User: The target is the ribonuclease P protein component from Katanobacteria, with this sequence: MLAKNNRIRTRFEFDKVRKFGRQYKSRFFYMYAVRVQEFNGVWDIGEETRVGFIVSNKFDKSAVVRNKVKRRFRECLRANFAQVSRGWWIVFHPRKLSLEAEYAEICADIAKVLQELPVSR
The starting design is a nanobody, numbered straight along its chain: QVQLVESGGGSVQAGGSLRLSCAASGSIFEDYNAAWFRQAPGKGREGVAVIAAKTYYADAVKGRFTISQDNAKNTLYLQMNSLKPEDTAMYYCAADPFISPANPFGNAESYMYWGQGTQVTVSS

Here is the predicted structure of the unmutated complex.
């Protein structure tokens, strides 16, 4: 999916984003985003944007369903990643509505929200 | 084009209950975070409750007030129990795509959509 440098993988990273990130609500997901400079105090042009995905048991008890939703969101993000500015940590939480959505609708929703981040692009 | 309209305000004795409603002209509460704010005479507007990915309450109302929404009806609710004279205020419904979980009631003036308010008066 995304390169290793572009993934949030540790509980520590997820906790930082949840604690310090702004929450955006959209039709098919919640997104938490924090600019790394806001909690490190330093902006590094080389700092890669990192993205993570959380789908809880509350969303669906089936791990198969949860993993399928994660794969759909990861694919949509991979297709749109070029437009994402550097220096962000971002966590997506899919909403239950995404189970009934077409793949194209989810991707359009992700693309729209990414445009609303303060982007140099 | 987006309209939020509060109702359910009124006068009640201390210890009583009221349920406020906020009707939206579209799918607002499905697509936006929502909140109740209040303003007492001579005071600033303060946060009461926010419903987002999580639900947040001001300390003064915890355990007494419950925020909820019915997305099929495009309606936000505030159930207010054990009312006190200090709860007397104009109550406002609001919606916004962003909230800060660390300070959910910060920046009240930046909410994108607001209702006109409904008066709640609690007498001793």
């Amino acid at each position: 999916m995304l390169a290793k440098n572009n993934r949030i993988r540790t509980r520590f990273e997820f906790d930082k984003v949840r604690k310090f990130g702004r929450q955006y609500k959209s039709r098919f997901f919640y997104m938490y985003a924090v600019r790394v400079q806001e909690f490190n105090g330093v902006w590094d042009i080389g700092e890669e944007t990192r993205v993570g995905f959380i789908v809880s048991n509350k969303f669906d008890k089936s791990a198969v369903v949860r993993n399928k939703v994660k794969r759909r969101f990861r694919e949509c993000l991979r297709a749109n990643f070029a437009q994402v500015s550097r220096g962000w940590w971002i966590v997506f939480h899919p909403r239950k509505l995404s189970l009934e959505a077409e793949y194209a609708e989810i991707c359009a929703d992700i693309a729209k929200v990414l445009q609303e981040l303060p982007v140099s692009r | 084009q987006v309209q939020l309209v509060e109702s359910g305000g009124g006068s009640v004795q201390a210890g009583g209950s009221l349920r406020l409603s906020c009707a939206a002209s579209g799918s607002i509460f499905e697509d936006y975070n929502a909140a109740w704010f209040r303003q007492a005479p001579g005071k600033g507007r303060e946060g009461v409750a926010v419903i987002a990915a999580k639900t947040y309450y001001a300390d003064a109302v915890k355990g007494r007030f419950t925020i909820s929404q019915d997305n099929a009806k495009n309606t936000l609710y505030l159930q207010m129990n054990s009312l006190k004279p200090e709860d007397t205020a104009m109550y406002y419904c609001a919606a916004d795509p962003f909230i800060s979980p660390a300070n959910p009631f910060g920046n009240a003036e930046s909410y994108m959509y607001w209702g006109q308010g409904t008066q709640v008066t609690v007498s001793s």
The structures discussed here are computed, and so is every effect on binding, which rests on how a structure prediction model scores the interface; none of it has been measured.
The first round makes two substitutions in the binder's CDR3 loop, S to D at position 100 and A to Y at position 102. How does this variant bind compared with the current lead, the starting design?

Advisor: It is predicted to bind much more weakly, so the starting design stays the lead. S100 makes only slight contact with the target's R22, and A102 only slight contact with the target's K19. In the variant, the binder sits differently and neither D100 nor Y102 keeps a steady contact. An acid near R22 looks attractive on charge alone, but the contacts don't show why the placement shifts, or which substitution matters more.

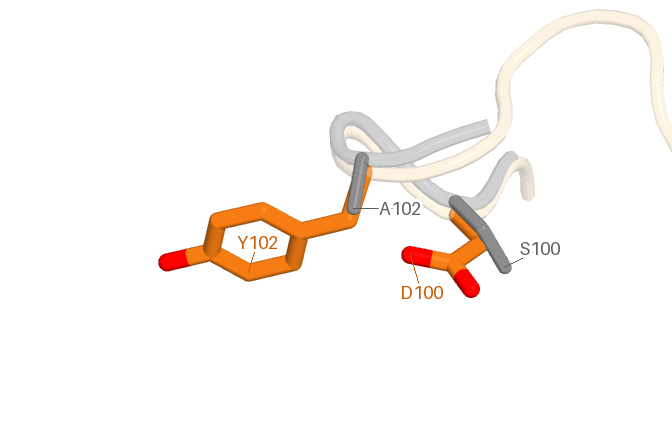
S100D and A102Y in close-up, old side chains gray and new ones orange, with the old binder laid onto the new pose and no target residue near enough to be drawn. In every panel, a dashed line is a polar contact in that particular model; some don't hold up in repeat predictions, and the text doesn't count them.

User: Take position 100 alone, then, with S to K. Is that affinity-enhancing, affinity-reducing or neutral?

Advisor: Affinity-reducing, by a wide margin in the prediction, and the lead is unchanged. Serine's slight contact with the target's R22 gives way to a complex the model cannot place with any confidence. Lysine is long and positively charged, so repulsion from R22 may contribute.

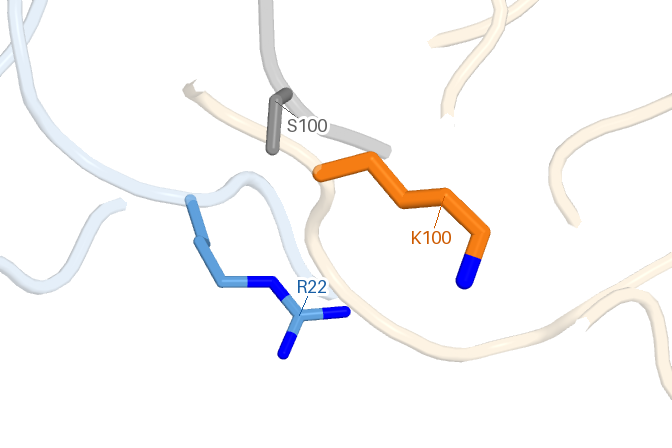
S100K laid onto the earlier design's pose, with the target's R22 drawn.

User: The next round pairs Y to F at position 32, in CDR1, with S to D at position 100. Does the pair affect how the binder binds?

Advisor: It seems to: binding is predicted to weaken, though less drastically than in the previous round. The starting design remains the lead. There, the backbone of the binder's Y32 hydrogen-bonds to the target's K25. In the variant, the F32 backbone bonds to the target's K58 instead and its ring rests against the target's H93, while D100 has no lasting partner. The binder has moved to a different site, and the contacts don't say which substitution is responsible.

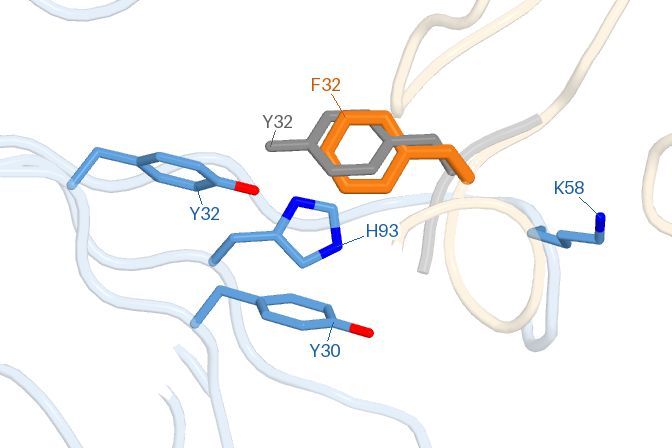
Y32F in close-up, with the old binder laid onto the new pose and the target's Y30, Y32, K58 and H93 drawn.

User: In CDR2, would A to G at position 53 tighten or loosen the grip?

Advisor: Loosen it, and severely, according to the prediction; the lead stands. A53 lies against the target's Q23 and Y30, and its backbone hydrogen-bonds to Q23. With G53, no trustworthy pose emerges. Glycine lacks alanine's small methyl group, so lost packing is a plausible reason.

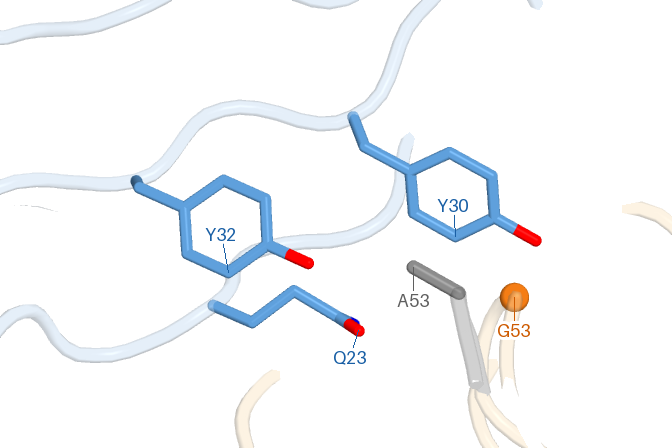
A53G laid onto the earlier design's pose, with the target's Q23, Y30 and Y32 drawn.

User: Now P to G at position 97, in CDR3. How does that variant compare with the current lead?

Advisor: It is expected to bind far more weakly, so nothing is carried forward. P97 rests on the target's Y24, and its backbone pairs with the backbone of the target's K25, a strand residue. The G97 variant has no reliable predicted pose. Glycine offers no side chain for packing and makes a loop more flexible, which may be what hurts here.

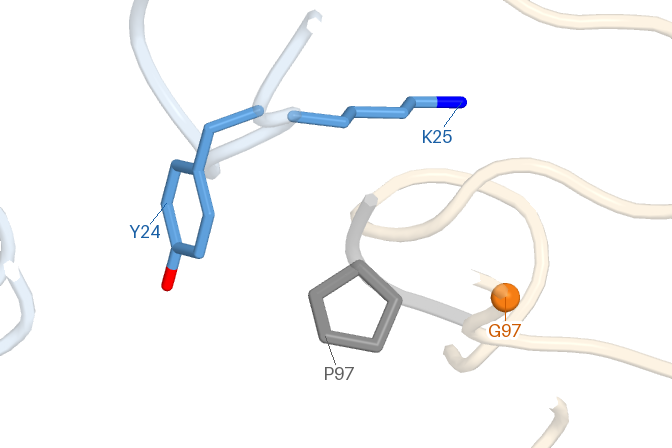
P97G laid onto the earlier design's pose, with the target's Y24 and K25 drawn.

User: Back in CDR1, N becomes S at position 33. How would you classify that one?

Advisor: Affinity-reducing, with a large predicted loss, and the starting design is still the lead. N33 hydrogen-bonds to the target's Q23 and packs against the target's K25. Once it is serine, the model loses confidence in the whole arrangement. Serine is also polar but shorter, so it probably cannot cover the same ground.

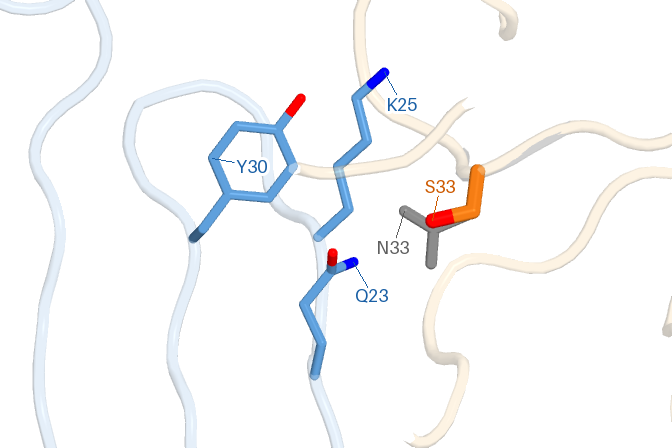
N33S laid onto the earlier design's pose, with the target's Q23, K25 and Y30 drawn.

User: F to E at position 98 swaps an aromatic ring in CDR3 for an acid. Does it affect binding?

Advisor: It seems to: binding is predicted to weaken greatly, and the lead keeps its phenylalanine. F98 packs on the target's R22 and Y24. The E98 variant yields no dependable pose, even though its charge is opposite to that of R22. The likely reason is that a charged side chain cannot replace the ring's broad nonpolar surface.

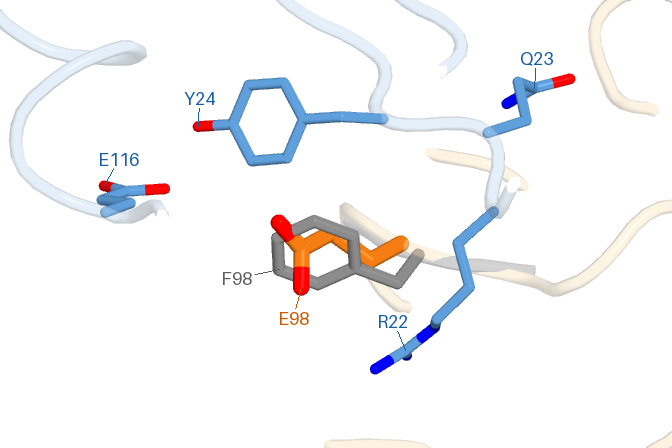
F98E laid onto the earlier design's pose, with the target's R22, Q23, Y24 and E116 drawn.

User: Next come A to L at position 53 in CDR2 and I to D at position 99 in CDR3, together. Tighter or looser?

Advisor: Looser, by a large predicted margin, so neither is kept. A53 and I99 both pack on the target's Q23, and the backbone of each hydrogen-bonds to it. The double variant has no convincing placement. Leucine may be too bulky at 53, and aspartate puts a charge where I99 is greasy, but the two effects cannot be separated.

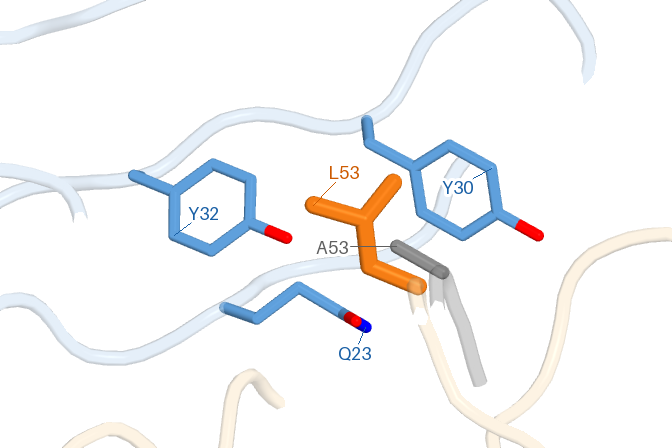
A53L laid onto the earlier design's pose, with the target's Q23, Y30 and Y32 drawn.

User: A gentler change: A to S at position 52, also in CDR2. How does it bind relative to the lead?

Advisor: Much more weakly, in the prediction, and the starting design stays in place. A52 only grazes the target's Q23 and Y30, yet with S52 the model finds no pose it trusts. Serine is just slightly larger and more polar, and such slight contacts don't explain so large a drop.

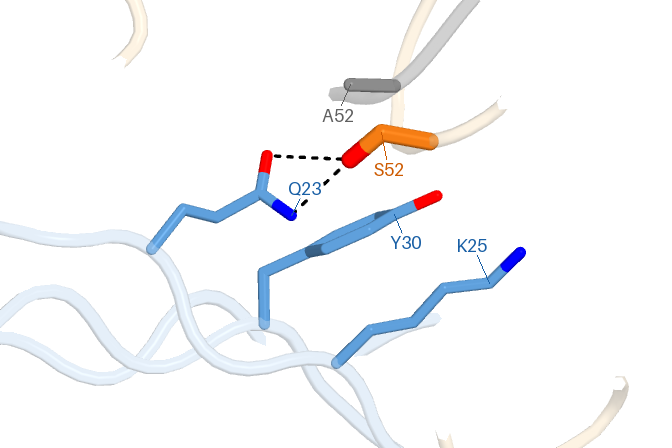
A52S in close-up, with the target's Q23, K25 and Y30 drawn.

User: This round changes two CDR3 neighbours, P to Q at position 97 and F to W at position 98. Which class does the pair fall into?

Advisor: Affinity-enhancing, as predicted, and both substitutions are carried forward into a new lead. Q97 keeps the backbone pairing with the target's K25, but trades P97's packing on the target's Y24 for contact with the target's E116. W98 still packs on the target's R22 and Y24, as F98 did. Tryptophan's larger aromatic surface may help, though the gain belongs to the pair and cannot be divided.

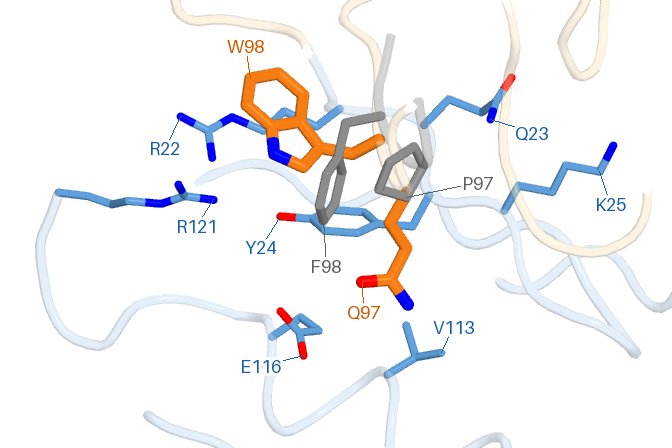
P97Q and F98W in close-up, with the target's R22, Q23, Y24, K25, V113, E116 and R121 drawn.

User: On that new lead, K becomes D at position 54 in CDR2 and I becomes A at position 99 in CDR3. Does this affect binding?

Advisor: It seems to: a severe weakening is predicted, and the Q97, W98 design remains the lead. K54 sits near the target's R18, a like charge, so aspartate could look like an improvement. I99 packs on the target's Q23 and pairs with it through the backbone. The variant gives no credible pose. Alanine's smaller nonpolar surface may be part of the cause, but the round cannot isolate it.

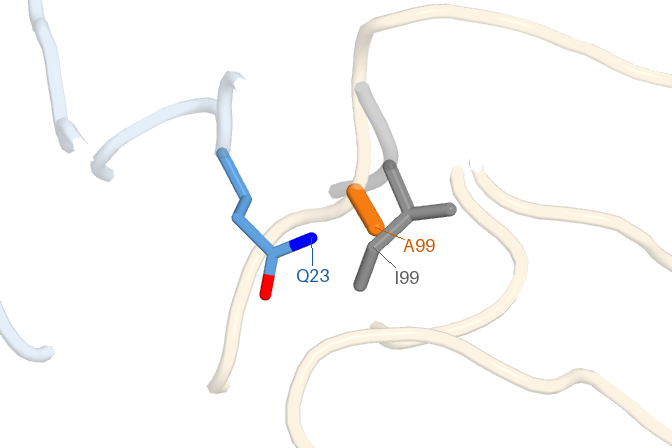
I99A in close-up, with the target's Q23 drawn.

User: Would P to L at position 101, further along CDR3, tighten or loosen the grip?

Advisor: Tighten it, the prediction says, and L101 joins Q97 and W98 in the current lead. P101 packs only on the target's Q23. L101 reaches the target's R18, G21, Q23 and Y32, and its backbone pairs with that of G21. A53 gives up its packing on Q23. Leucine's larger, flexible nonpolar side chain probably accounts for the wider contact.

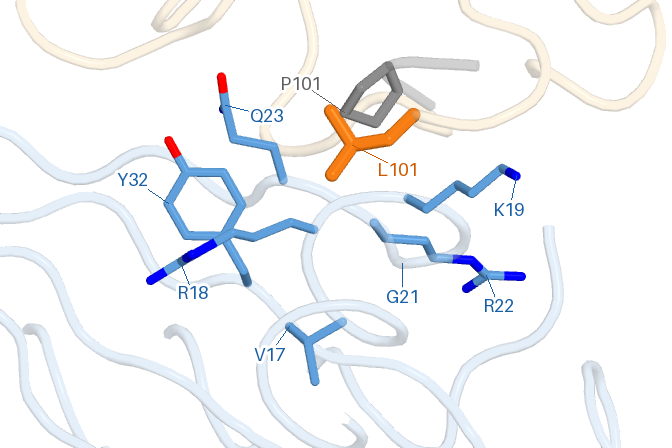
P101L in close-up, with the target's V17, R18, K19, G21, R22, Q23 and Y32 drawn.

User: Now W to Y at position 98 is combined with A to K at position 108, both in CDR3. How does the variant compare with the lead?

Advisor: It is predicted to bind more weakly, so W98 and A108 stay. W98 packs on the target's R22, Y24 and R121; Y98 keeps the first two and loses R121. Position 108 has no steady target contact before or after. N33 also loses its hydrogen bond to the backbone of the target's Q23. Tyrosine's smaller ring system is a likely factor, though the pairing leaves some doubt.

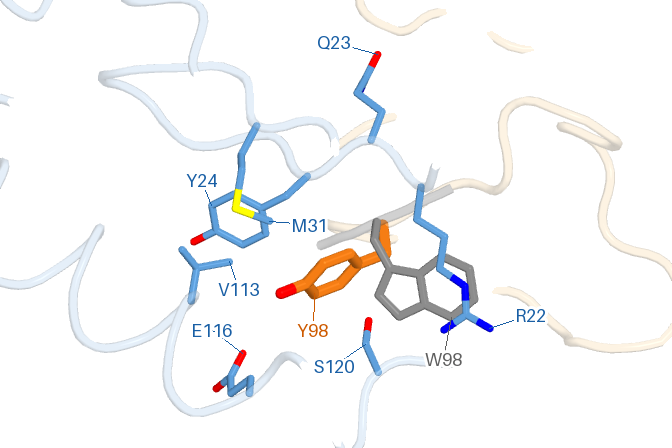
W98Y in close-up, with the target's R22, Q23, Y24, M31, V113, E116 and S120 drawn.

User: Position 98 changes again, W to F, this time with N to H at position 33 in CDR1. Enhancing, reducing or neutral?

Advisor: Affinity-reducing, with a large predicted drop, and the lead is unchanged. F98 packs on the target's R22 and Y24 but not R121. H33 still bonds to the backbone of the target's Q23 and touches Q23, K25 and Y30, but N33's other hydrogen bond to Q23 is gone. Nearby, the binder's E30, D31 and Y32 lose their polar links to the target's R95, R27 and K25. Histidine's bulkier ring may disturb CDR1, but the blame cannot be assigned.

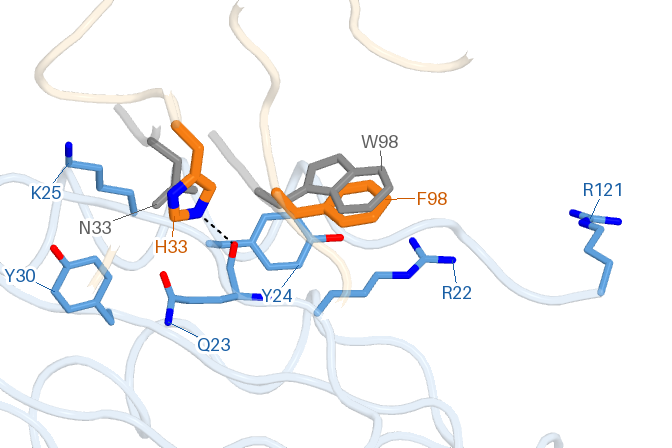
N33H and W98F in close-up, with the target's R22, Q23, Y24, K25, Y30 and R121 drawn.

User: D to E at position 31, in CDR1, keeps the charge and lengthens the side chain. Does it affect binding?

Advisor: It doesn't appear to: the prediction puts it about level with the lead, which keeps D31. D31 forms a salt bridge with the target's R27, while E31 packs against that same arginine without a salt bridge being registered. Keeping a negative charge beside R27 may be why little changes.

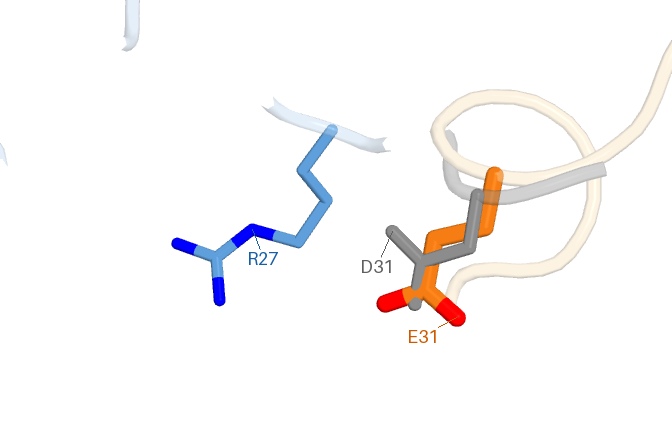
D31E in close-up, with the target's R27 drawn.

User: What about W to E at position 98 together with A to D at position 102, two acids in CDR3? Tighter or looser?

Advisor: Looser, and by a lot, in the prediction; both are left out. W98's packing on the target's R22, Y24 and R121 is replaced by a complex with no reliable pose. A102 only brushes the target's K19, F20 and G21. Nearby positive charges evidently don't rescue the variant, perhaps because the lost aromatic surface matters more, though D102 may share the blame.

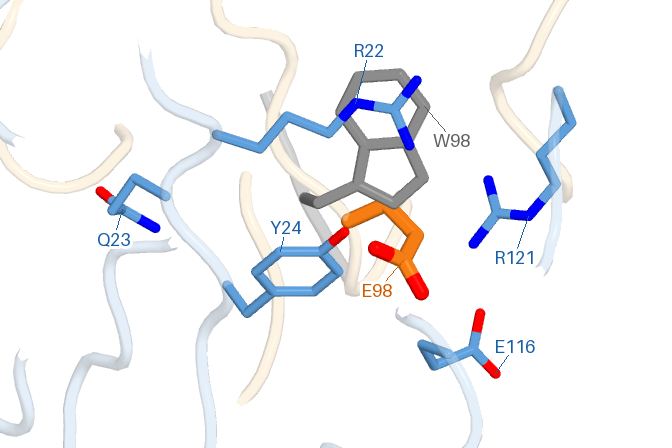
W98E laid onto the earlier design's pose, with the target's R22, Q23, Y24, E116 and R121 drawn.

User: And D to Y at position 31 with Y to R at position 32, both in CDR1? How does that bind compared with the lead?

Advisor: More weakly, by prediction, so D31 and Y32 are retained. Y31 swaps the salt bridge with the target's R27 for a hydrogen bond and packing. R32 barely meets the target's K25, losing the backbone bond there. E30's backbone bond to the target's R95 and N33's packing on K25 also vanish. Removing an acid and adding a base beside a basic surface probably costs attraction, but the two changes aren't separated.

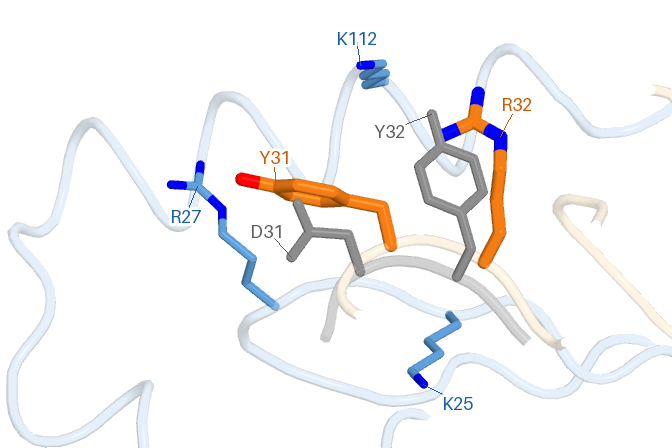
D31Y and Y32R in close-up, with the target's K25, R27 and K112 drawn.

User: Which design is best overall?

Advisor: The one carrying P97Q, F98W and P101L, predicted to bind far better than the starting design: QVQLVESGGGSVQAGGSLRLSCAASGSIFEDYNAAWFRQAPGKGREGVAVIAAKTYYADAVKGRFTISQDNAKNTLYLQMNSLKPEDTAMYYCAADQWISLANPFGNAESYMYWGQGTQVTVSS

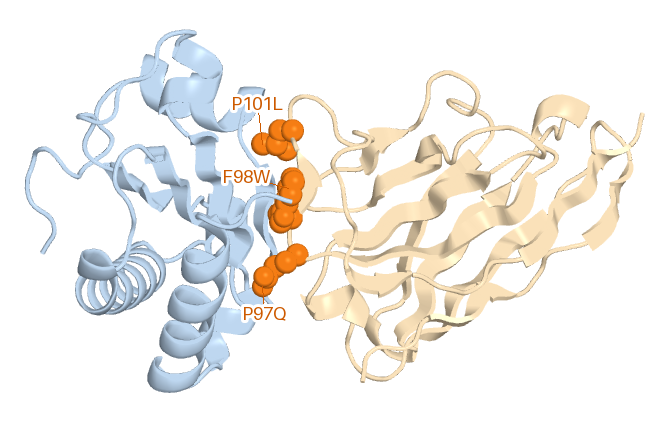
The whole final complex, target pale blue and binder pale orange, with the changed side chains Q97, W98 and L101 as orange spheres.

User: So what does this target want from a binder?

Advisor: The predictions favor a CDR3 that lies along the target's strand from R22 to K25, with backbone pairing from positions 97 and 99. Position 98 wants a large aromatic, best as tryptophan, over the target's R22, Y24 and R121. Glutamate fails there alone and in a pair; tyrosine and phenylalanine also trail, but only in paired rounds. Position 101 favors leucine, which spreads over R18, G21, Q23 and Y32. Position 97 accepts glutamine alongside W98, whereas glycine is strongly disfavored.

In CDR1, N33 suits the target's Q23 and K25, and serine is a poor substitute. An acid at 31 suits R27, with aspartate and glutamate about equal. Y32 is best kept, though its replacements were only tried in pairs.

In CDR2, alanine is favored at 52 and 53: serine at 52 and glycine at 53 are each predicted to be costly, and leucine at 53 fails in company. Keeping I99 is prudent on similar paired evidence. S100 is also best left alone, since lysine fails by itself and aspartate fails in both pairs, for reasons the contacts don't settle. Above all, the target's many positive charges don't make every added acid helpful; at position 98, shape and nonpolar surface appear to count for more.